Nanobody substitutions at the interface with cyanophage baseplate Pam3 plug gp18

The target is a cyanophage baseplate Pam3 plug gp18 domain-containing protein from Secundilactobacillus, possibly one domain of it: MAQYDTIPCDPNQLPYEYTIIFDGKAYTLGFQYNEFSDQITVSISDDDGLIAREPLVLKQPIFQAVHYKDRLPLIELMPIDESGNEIEVNIDNLNLTVEIADTSTDLTDVGDDDG

The starting binder is a 126-residue nanobody: QVQLVESGGGLVQPGGSLRLSCAASGSIFGPFSMGWYRQAPGKQRELVAHISNRGRAQYADSVKGRFTISRDNAKNTVYLQMNSLKPEDTAVYYCNENNYGGRDIDLIREEYVRSWGQGTQVTVSS

Structure prediction before any mutation:
């Protein structure tokens, strides 16, 4: 059972982007494949433009850079594999066994609604 | 574009129950949160419940403990189970799809709604 909300990324549609609301503010998430590094990258933008772009690395939080602190949403996004069998994020496993989790959301609290 | 079709409204006595359904179809792209609003005659439309793409539910204080929102992603359908209904729950109930990604119901705004259903009437009367 998934414990967190997730950020969808369909690797068959790369590159693409969509708007999402965090903390009452709109952001644009963009997803691209970098053929040179063989990595999927994610970008986050606000009305003032690009804030950050980072590769999706298994169990490595993204968008945590302190010098962008005032522009970034107060969330923790991280690629995770709950199967324990994956060693990386790639076009074959993303949105299947590997998902981008919002680890600031904990679905085990749904019944109490402590949010 | 997502199309939303509500069903399950009707007339019920106080203390009764109803289950609303909202079936979604069309092109789904990006996060896909769902929710229910309601509007009584002469009143502003108000948020009732919200559910994230993975099932995190949030409720307005006036319905907490009586209403339950759930979703079946295999069927692209969202449900609102309404128990212990009161005359004050009488309203048109609107299903919506939105791009809210947070966890604080007080930060959800009607302007985040991308698609609305046509609404289904719920009447609670003796």
């Amino acid at each position: 059972m998934a414990q967190y909300d997730t950020i969808p990324c369909d690797p068959n549609q790369l590159p693409y982007e969509y708007t999402i609301i965090f903390d009452g503010k709109a952001y644009t998430l963009g997803f691209q494949y970098n053929e040179f590094s063989d990595q999927i990258t994610v970008s986050i933008s606000d009305d003032d433009g690009l804030i950050a772009r980072e590769p999706l690395v298994l169990k490595q939080p993204i968008f945590q850079a302190v010098h962008y602190k005032d522009r970034l949403p107060l969330i923790e996004l991280m690629p995770i594999d709950e199967s324990g069998n994956e060693i990386e994020v790639n076009i074959d496993n993303l949105n299947l066994t590997v998902e981008i989790a919002d680890t600031s959301t904990d679905l085990t609290d749904v019944g109490d609604d402590d949010g | 574009q997502v199309q939303l079709v509500e069903s399950g409204g009707g007339l019920v006595q106080p203390g009764g129950s109803l289950r609303l359904s909202c079936a979604a179809s069309g092109s789904i792209f990006g996060p896909f949160s769902m929710g229910w609003y309601r509007q009584a005659p002469g009143k502003q439309r108000e948020l009732v419940a919200h559910i994230s793409n993975r099932g995190r539910a949030q409720y307005a204080d006036s319905v907490k403990g009586r209403f339950t929102i759930s979703r079946d992603n295999a069927k692209n359908t969202v449900y609102l189970q309404m128990n212990s209904l009161k005359p004050e729950d009488t309203a048109v109930y609107y299903c919506n799809e939105n791009n809210y990604g947070g966890r604080d119901i007080d930060l959800i705004r009607e302007e985040y709604v991308r698609s609305w259903g046509q609404g289904t009437q719920v009447t609670v009367s003796s």

Residues are numbered sequentially along each chain, without an antibody scheme. All structures and outcomes here are computed, not measured.

The site comprises the target's Y16–F22 strand, the turn at D23 and G24, the Y4–P8 loop and the stretch from E99 to L107. The nanobody's CDR3 pairs backbone to backbone with target I21, CDR1 rests on the same strand, and CDR2 meets target Y4–T6, E99 and T105–L107. Each round modifies the incumbent, the best design so far. Residues are the binder's unless labelled as the target's.

1. R54→I replaces a CDR2 arginine that lies against target Y4, D5 and T6 and forms a salt bridge with target E99. This is expected to reduce affinity, so arginine stays. The variant cannot be placed reliably on the target; a hydrocarbon side chain probably sits poorly beside these carboxylates.

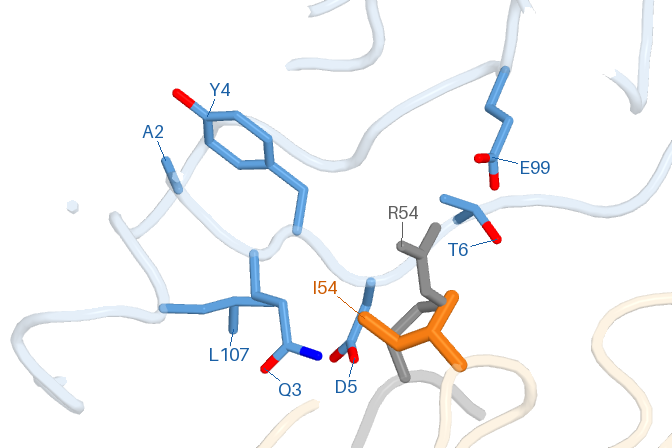
R54→I near target Y4, D5, T6 and E99, with the old side chain gray, the new one orange and target residues blue. Dashes in these pictures mark polar contacts in a single prediction; a bond that most other predictions lack is treated as absent in the text.

2. G30→Y adds a ring in CDR1, where glycine only grazes target P8 and Y18. Expected affinity hardly moves, and the incumbent stands. Tyrosine merely brushes target P8, apparently finding little surface to bury.

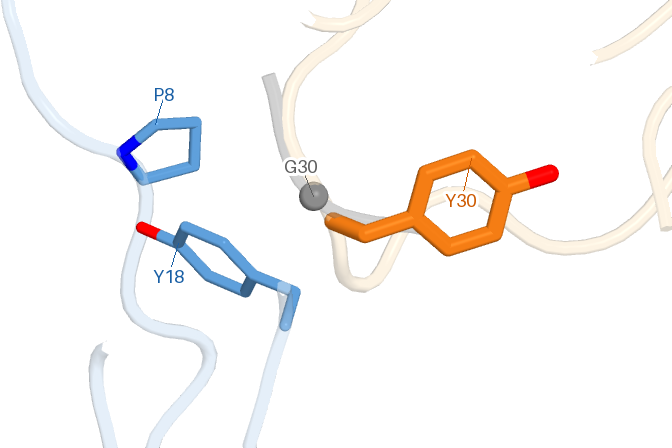
G30→Y beside target P8 and Y18.

3. R56→E reverses the charge of a CDR2 residue that rests on target T105 and L107 and hydrogen-bonds to the backbone of target D106. The substitution is expected to reduce affinity sharply and is dropped. No dependable binding mode emerges, plausibly because this acidic region repels glutamate.

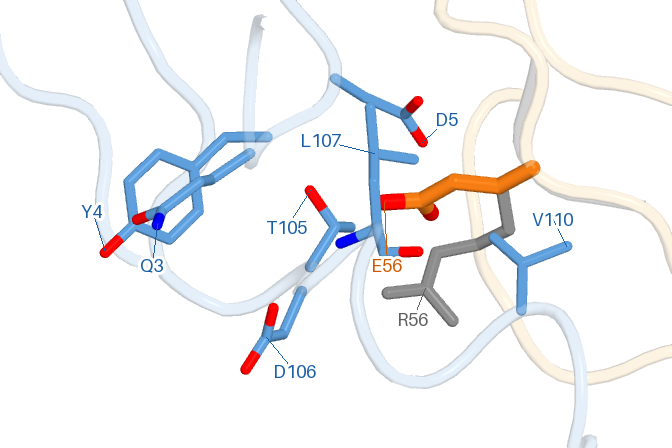
R56→E, overlaid on the earlier pose, near target D5, T105, D106 and L107.

4. G101→A/Y112→L alters CDR3, where G101 pairs with the backbone of target I21, and Y112 covers that isoleucine and hydrogen-bonds to the backbone of target G24. Together they are expected to reduce affinity, and neither is kept. The complex becomes uncertain. Losing the ring over target I21 may matter, but the two effects cannot be separated.

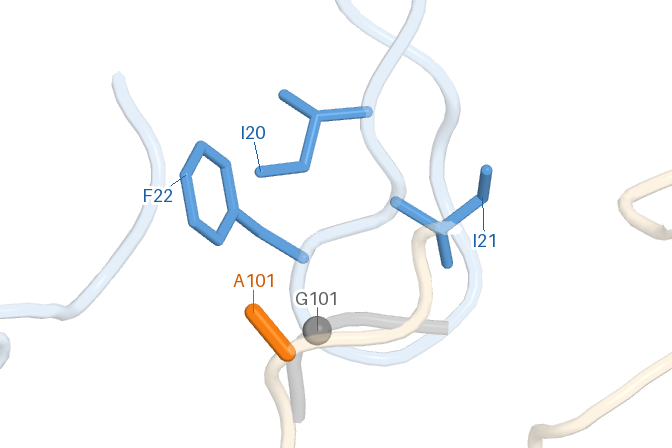
G101→A beside target I20, I21 and F22.

5. F29→I/G101→W shrinks a CDR1 side chain lying on target Y16 and enlarges the glycine paired with target I21. The pair is expected to enhance affinity and enters the incumbent. I29 still touches target Y16. W101 keeps the backbone pairing, nestles among target D5, T6, I7, I20, F22 and D102, and hydrogen-bonds to that last aspartate, while R103 loses its bond to the backbone of target S104. Burying an indole with its NH satisfied is an attractive explanation, though neither substitution is tested alone.

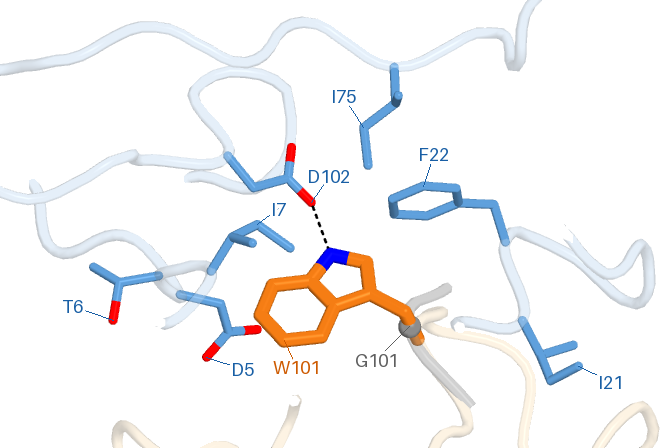
G101→W among target D5, T6, I7, I21, F22 and D102.

6. R54→S/Y112→F removes the arginine that contacts target D5, T6 and E99, along with the hydroxyl of the ring on target I21. No appreciable change in affinity is expected, so the incumbent remains. S54 gives up the salt bridge but hydrogen-bonds to target D5, and F112 lies against target I21 and G24. Unless opposing effects cancel, a small polar residue suffices at 54 and a plain ring at 112.

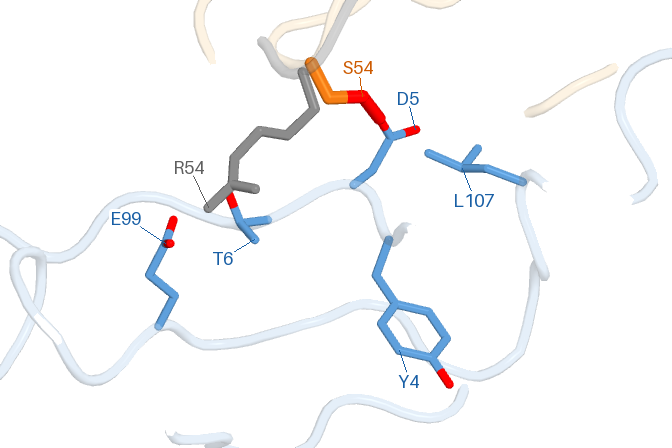
R54→S near target D5, T6 and E99.

7. Y112→I puts a branched aliphatic side chain where the ring covers target I21. This is expected to reduce affinity greatly, and tyrosine is retained. The variant has no convincing placement. Given the phenylalanine and leucine variants, the position seems to need a broad aromatic face, with hydrophobicity alone insufficient.

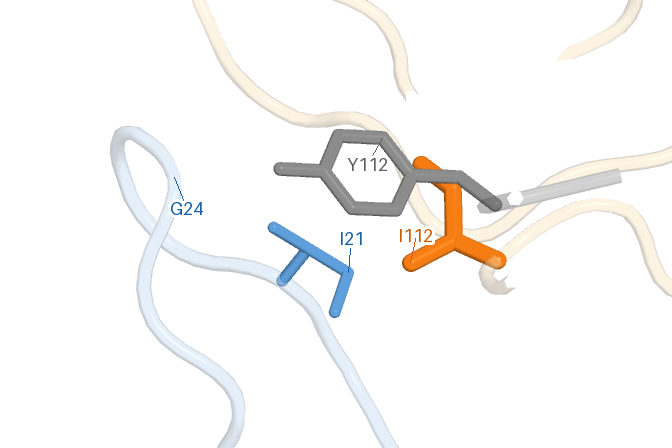
Y112→I, overlaid on the earlier pose, beside target I21 and G24.

8. R103→Y exchanges a CDR3 arginine that leans on target T105. The substitution is expected to enhance affinity markedly and is carried forward. Y103 keeps that contact and adds a hydrogen bond to target D102. Despite the nearby acids, a rigid ring that presents a hydroxyl seems to serve better than a flexible cation.

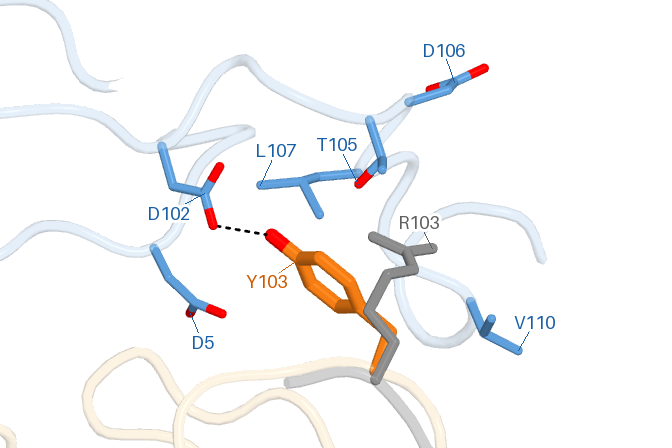
R103→Y near target D5, D102 and T105.

9. N99→P changes a CDR3 residue that hydrogen-bonds to the backbone of target T19 and both pairs with and rests against target I21. Proline is expected to reduce affinity severely and is discarded. The target I21 contacts survive, while the bond to target T19 goes. That loss may not explain so large a penalty; proline could also strain the paired backbone.

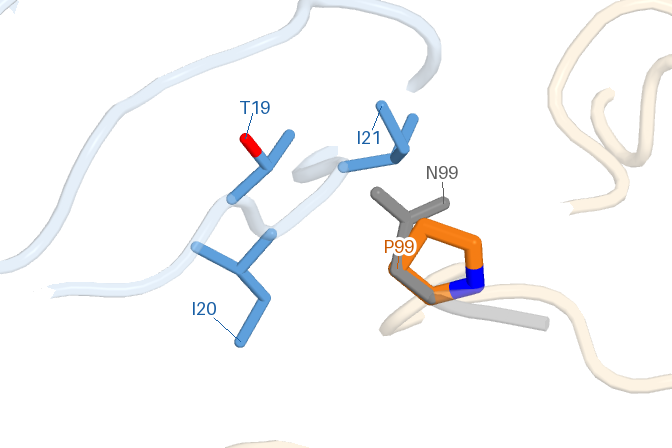
N99→P along target T19, I20 and I21.

10. W101→D replaces the indole lodged among target D5–I7, I20, F22 and D102, at a position whose backbone now pairs with target I21 and D23. The substitution is expected to reduce affinity steeply, so tryptophan stays. The complex is no longer well defined. Aspartate presumably leaves the hydrophobic surface uncovered while bringing negative charge close to the target's aspartates.

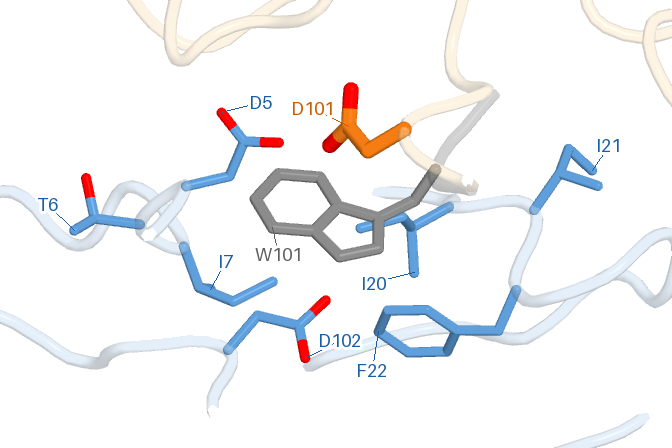
W101→D, overlaid on the earlier pose, among target D5, I7, I20, F22 and D102.

11. G30→S/P31→L alters the CDR1 glycine skimming target P8 and Y18 and the proline seated on target Y18 and I20. These are expected to reduce affinity considerably, and both are set aside. No reliable pose results. Since position 30 tolerated tyrosine, losing proline is the likelier cause, although this pair cannot establish it.

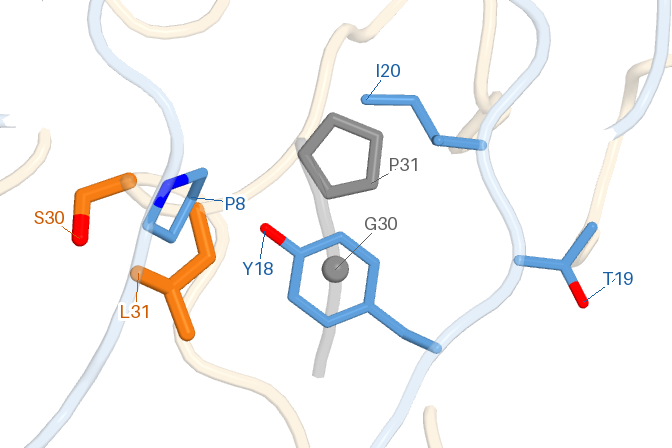
G30→S/P31→L, overlaid on the earlier pose, near target P8, Y18 and I20.

12. N53→Y/N99→I replaces the CDR2 asparagine bonded to the backbone of target T6 and the CDR3 asparagine at target T19 and I21. Affinity is expected to stay about level, and neither is adopted. Y53 now lies on target P8, I99 contacts target T19 and I21 with its backbone pairing intact, and R54 gains a backbone hydrogen bond to target D5. These gains may offset the lost asparagine bonds. The bond to target T19 looks dispensable here, pointing to backbone geometry as proline's problem in round 9.

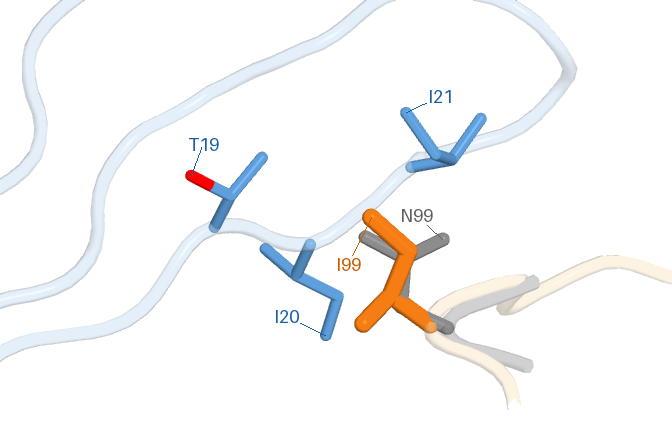
N99→I along target T19, I20 and I21.

13. Y103→K swaps out the ring that touches target T105 and hydrogen-bonds to target D102. Lysine is expected to reduce affinity, leaving the incumbent in place. It still reaches target T105, but bonds to the backbone of target S104 instead of to the aspartate. As with arginine, positive charge appears to be a poor replacement for the phenol.

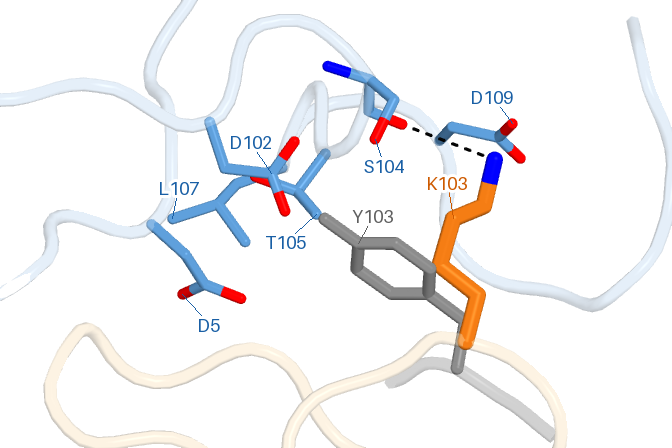
Y103→K near target D102, S104 and T105.

14. P31→T changes only the proline on target Y18 and I20. It is expected to reduce affinity substantially and is not kept. Threonine contacts target P8 instead, I29 leaves target Y18, and W101 loses its packing and hydrogen bond with target D102. Proline probably holds CDR1 in a shape that also helps seat CDR3, consistent with round 11.

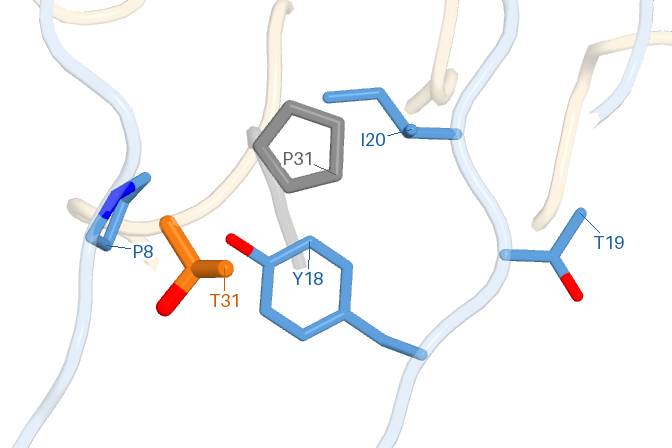
P31→T near target P8, Y18 and I20.

15. N99→A/Y103→R trims the asparagine at target T19 and I21 and restores arginine in place of the tyrosine at target D102 and T105. The combination is expected to reduce affinity, so the incumbent holds. A99 retains only the backbone pairing, and R103 only the contact with target T105. Undoing round 8 could account for the decline, leaving alanine's contribution unclear.

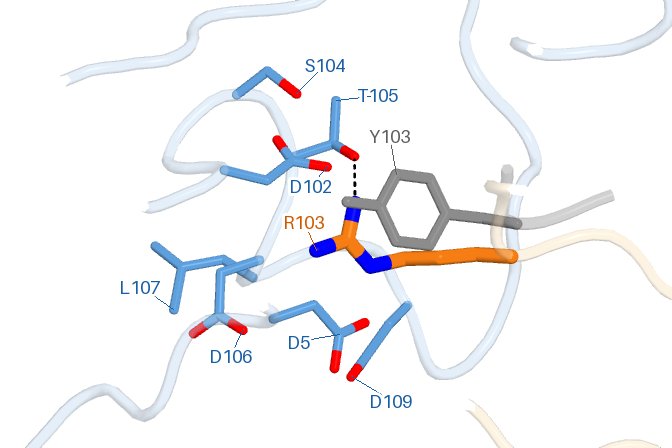
Y103→R near target D102, S104 and T105.

16. R54→I returns on the current incumbent, whose arginine lies on target D5, hydrogen-bonds to target T6 and forms the salt bridge with target E99. Once more it is expected to reduce affinity, and arginine remains. I54 keeps only the packing on target D5, although Y103 gains a hydrogen bond to that residue. Since serine was tolerated in round 6, the likely problem is having no polar group here at all.

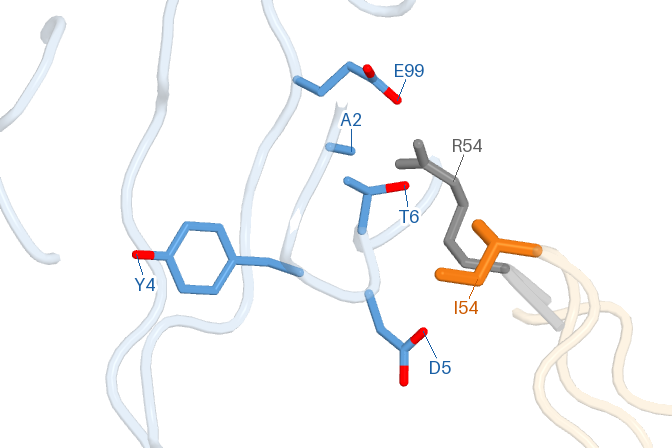
R54→I near target D5, T6 and E99.

17. N53→H replaces the asparagine bonded to the backbone of target T6. Histidine is expected to enhance affinity and joins the incumbent. It preserves that bond, adds one to the threonine side chain and rests on target P8, seemingly combining asparagine's polarity with the packing tyrosine offered. F32 also meets target P8, and R54 gains a backbone bond to target D5 and contact with target L107. W101 stops packing on target D102 but still hydrogen-bonds to it.

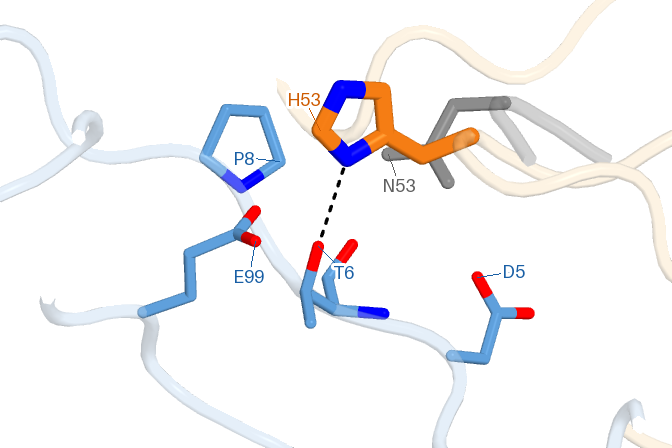
N53→H beside target D5, T6 and P8.

18. F32→I removes the CDR1 ring lying against target P8. This is expected to reduce affinity, and phenylalanine is kept. I32 makes no persistent target contact, R54 leaves target L107, and Y100 and Y103 lose contacts with target D23. The ring may both cover the target's proline and brace the neighbouring loops.

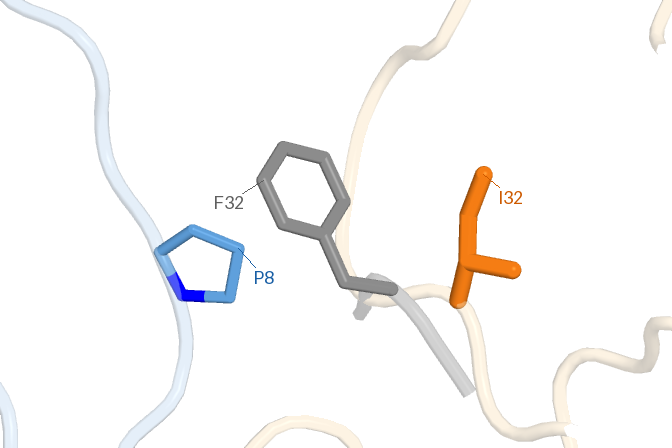
F32→I beside target P8.

The best design is that of round 17, carrying F29→I/N53→H/G101→W/R103→Y. Its complex is modelled with confidence, and it is expected to bind far more tightly than the starting nanobody.

Its sequence is: QVQLVESGGGLVQPGGSLRLSCAASGSIIGPFSMGWYRQAPGKQRELVAHISHRGRAQYADSVKGRFTISRDNAKNTVYLQMNSLKPEDTAVYYCNENNYWGYDIDLIREEYVRSWGQGTQVTVSS

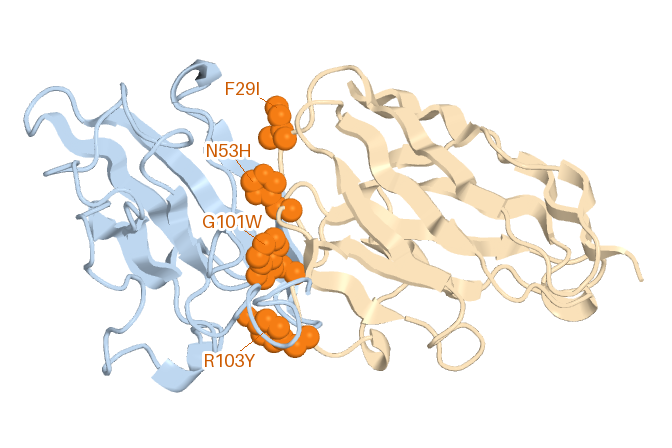
The final complex, with the target pale blue, the binder pale orange and side chains that differ from the start as orange spheres.

For this target, the predictions favor a CDR3 paired along the strand edge at target I21 and D23, with aromatic side chains around it. Tryptophan at 101 covers target I7, I20 and F22, and both it and tyrosine at 103 hydrogen-bond to target D102. Position 112 calls for a ring over target I21. In CDR1, the predictions favor proline at 31 against target Y18 and I20, and phenylalanine at 32 against target P8. CDR2 does best with polar groups: histidine at 53 for target T6 and P8, arginine or perhaps serine at 54, and arginine at 56, which in the final model forms a salt bridge with target D5.

The predictions argue against acidic residues at 56 or 101, proline at 99, isoleucine at 32, 54 or 112, and giving up proline at 31. Although the site is acidic, they also disfavor arginine or lysine at 103, where a ring with a hydrogen-bonding group is preferred.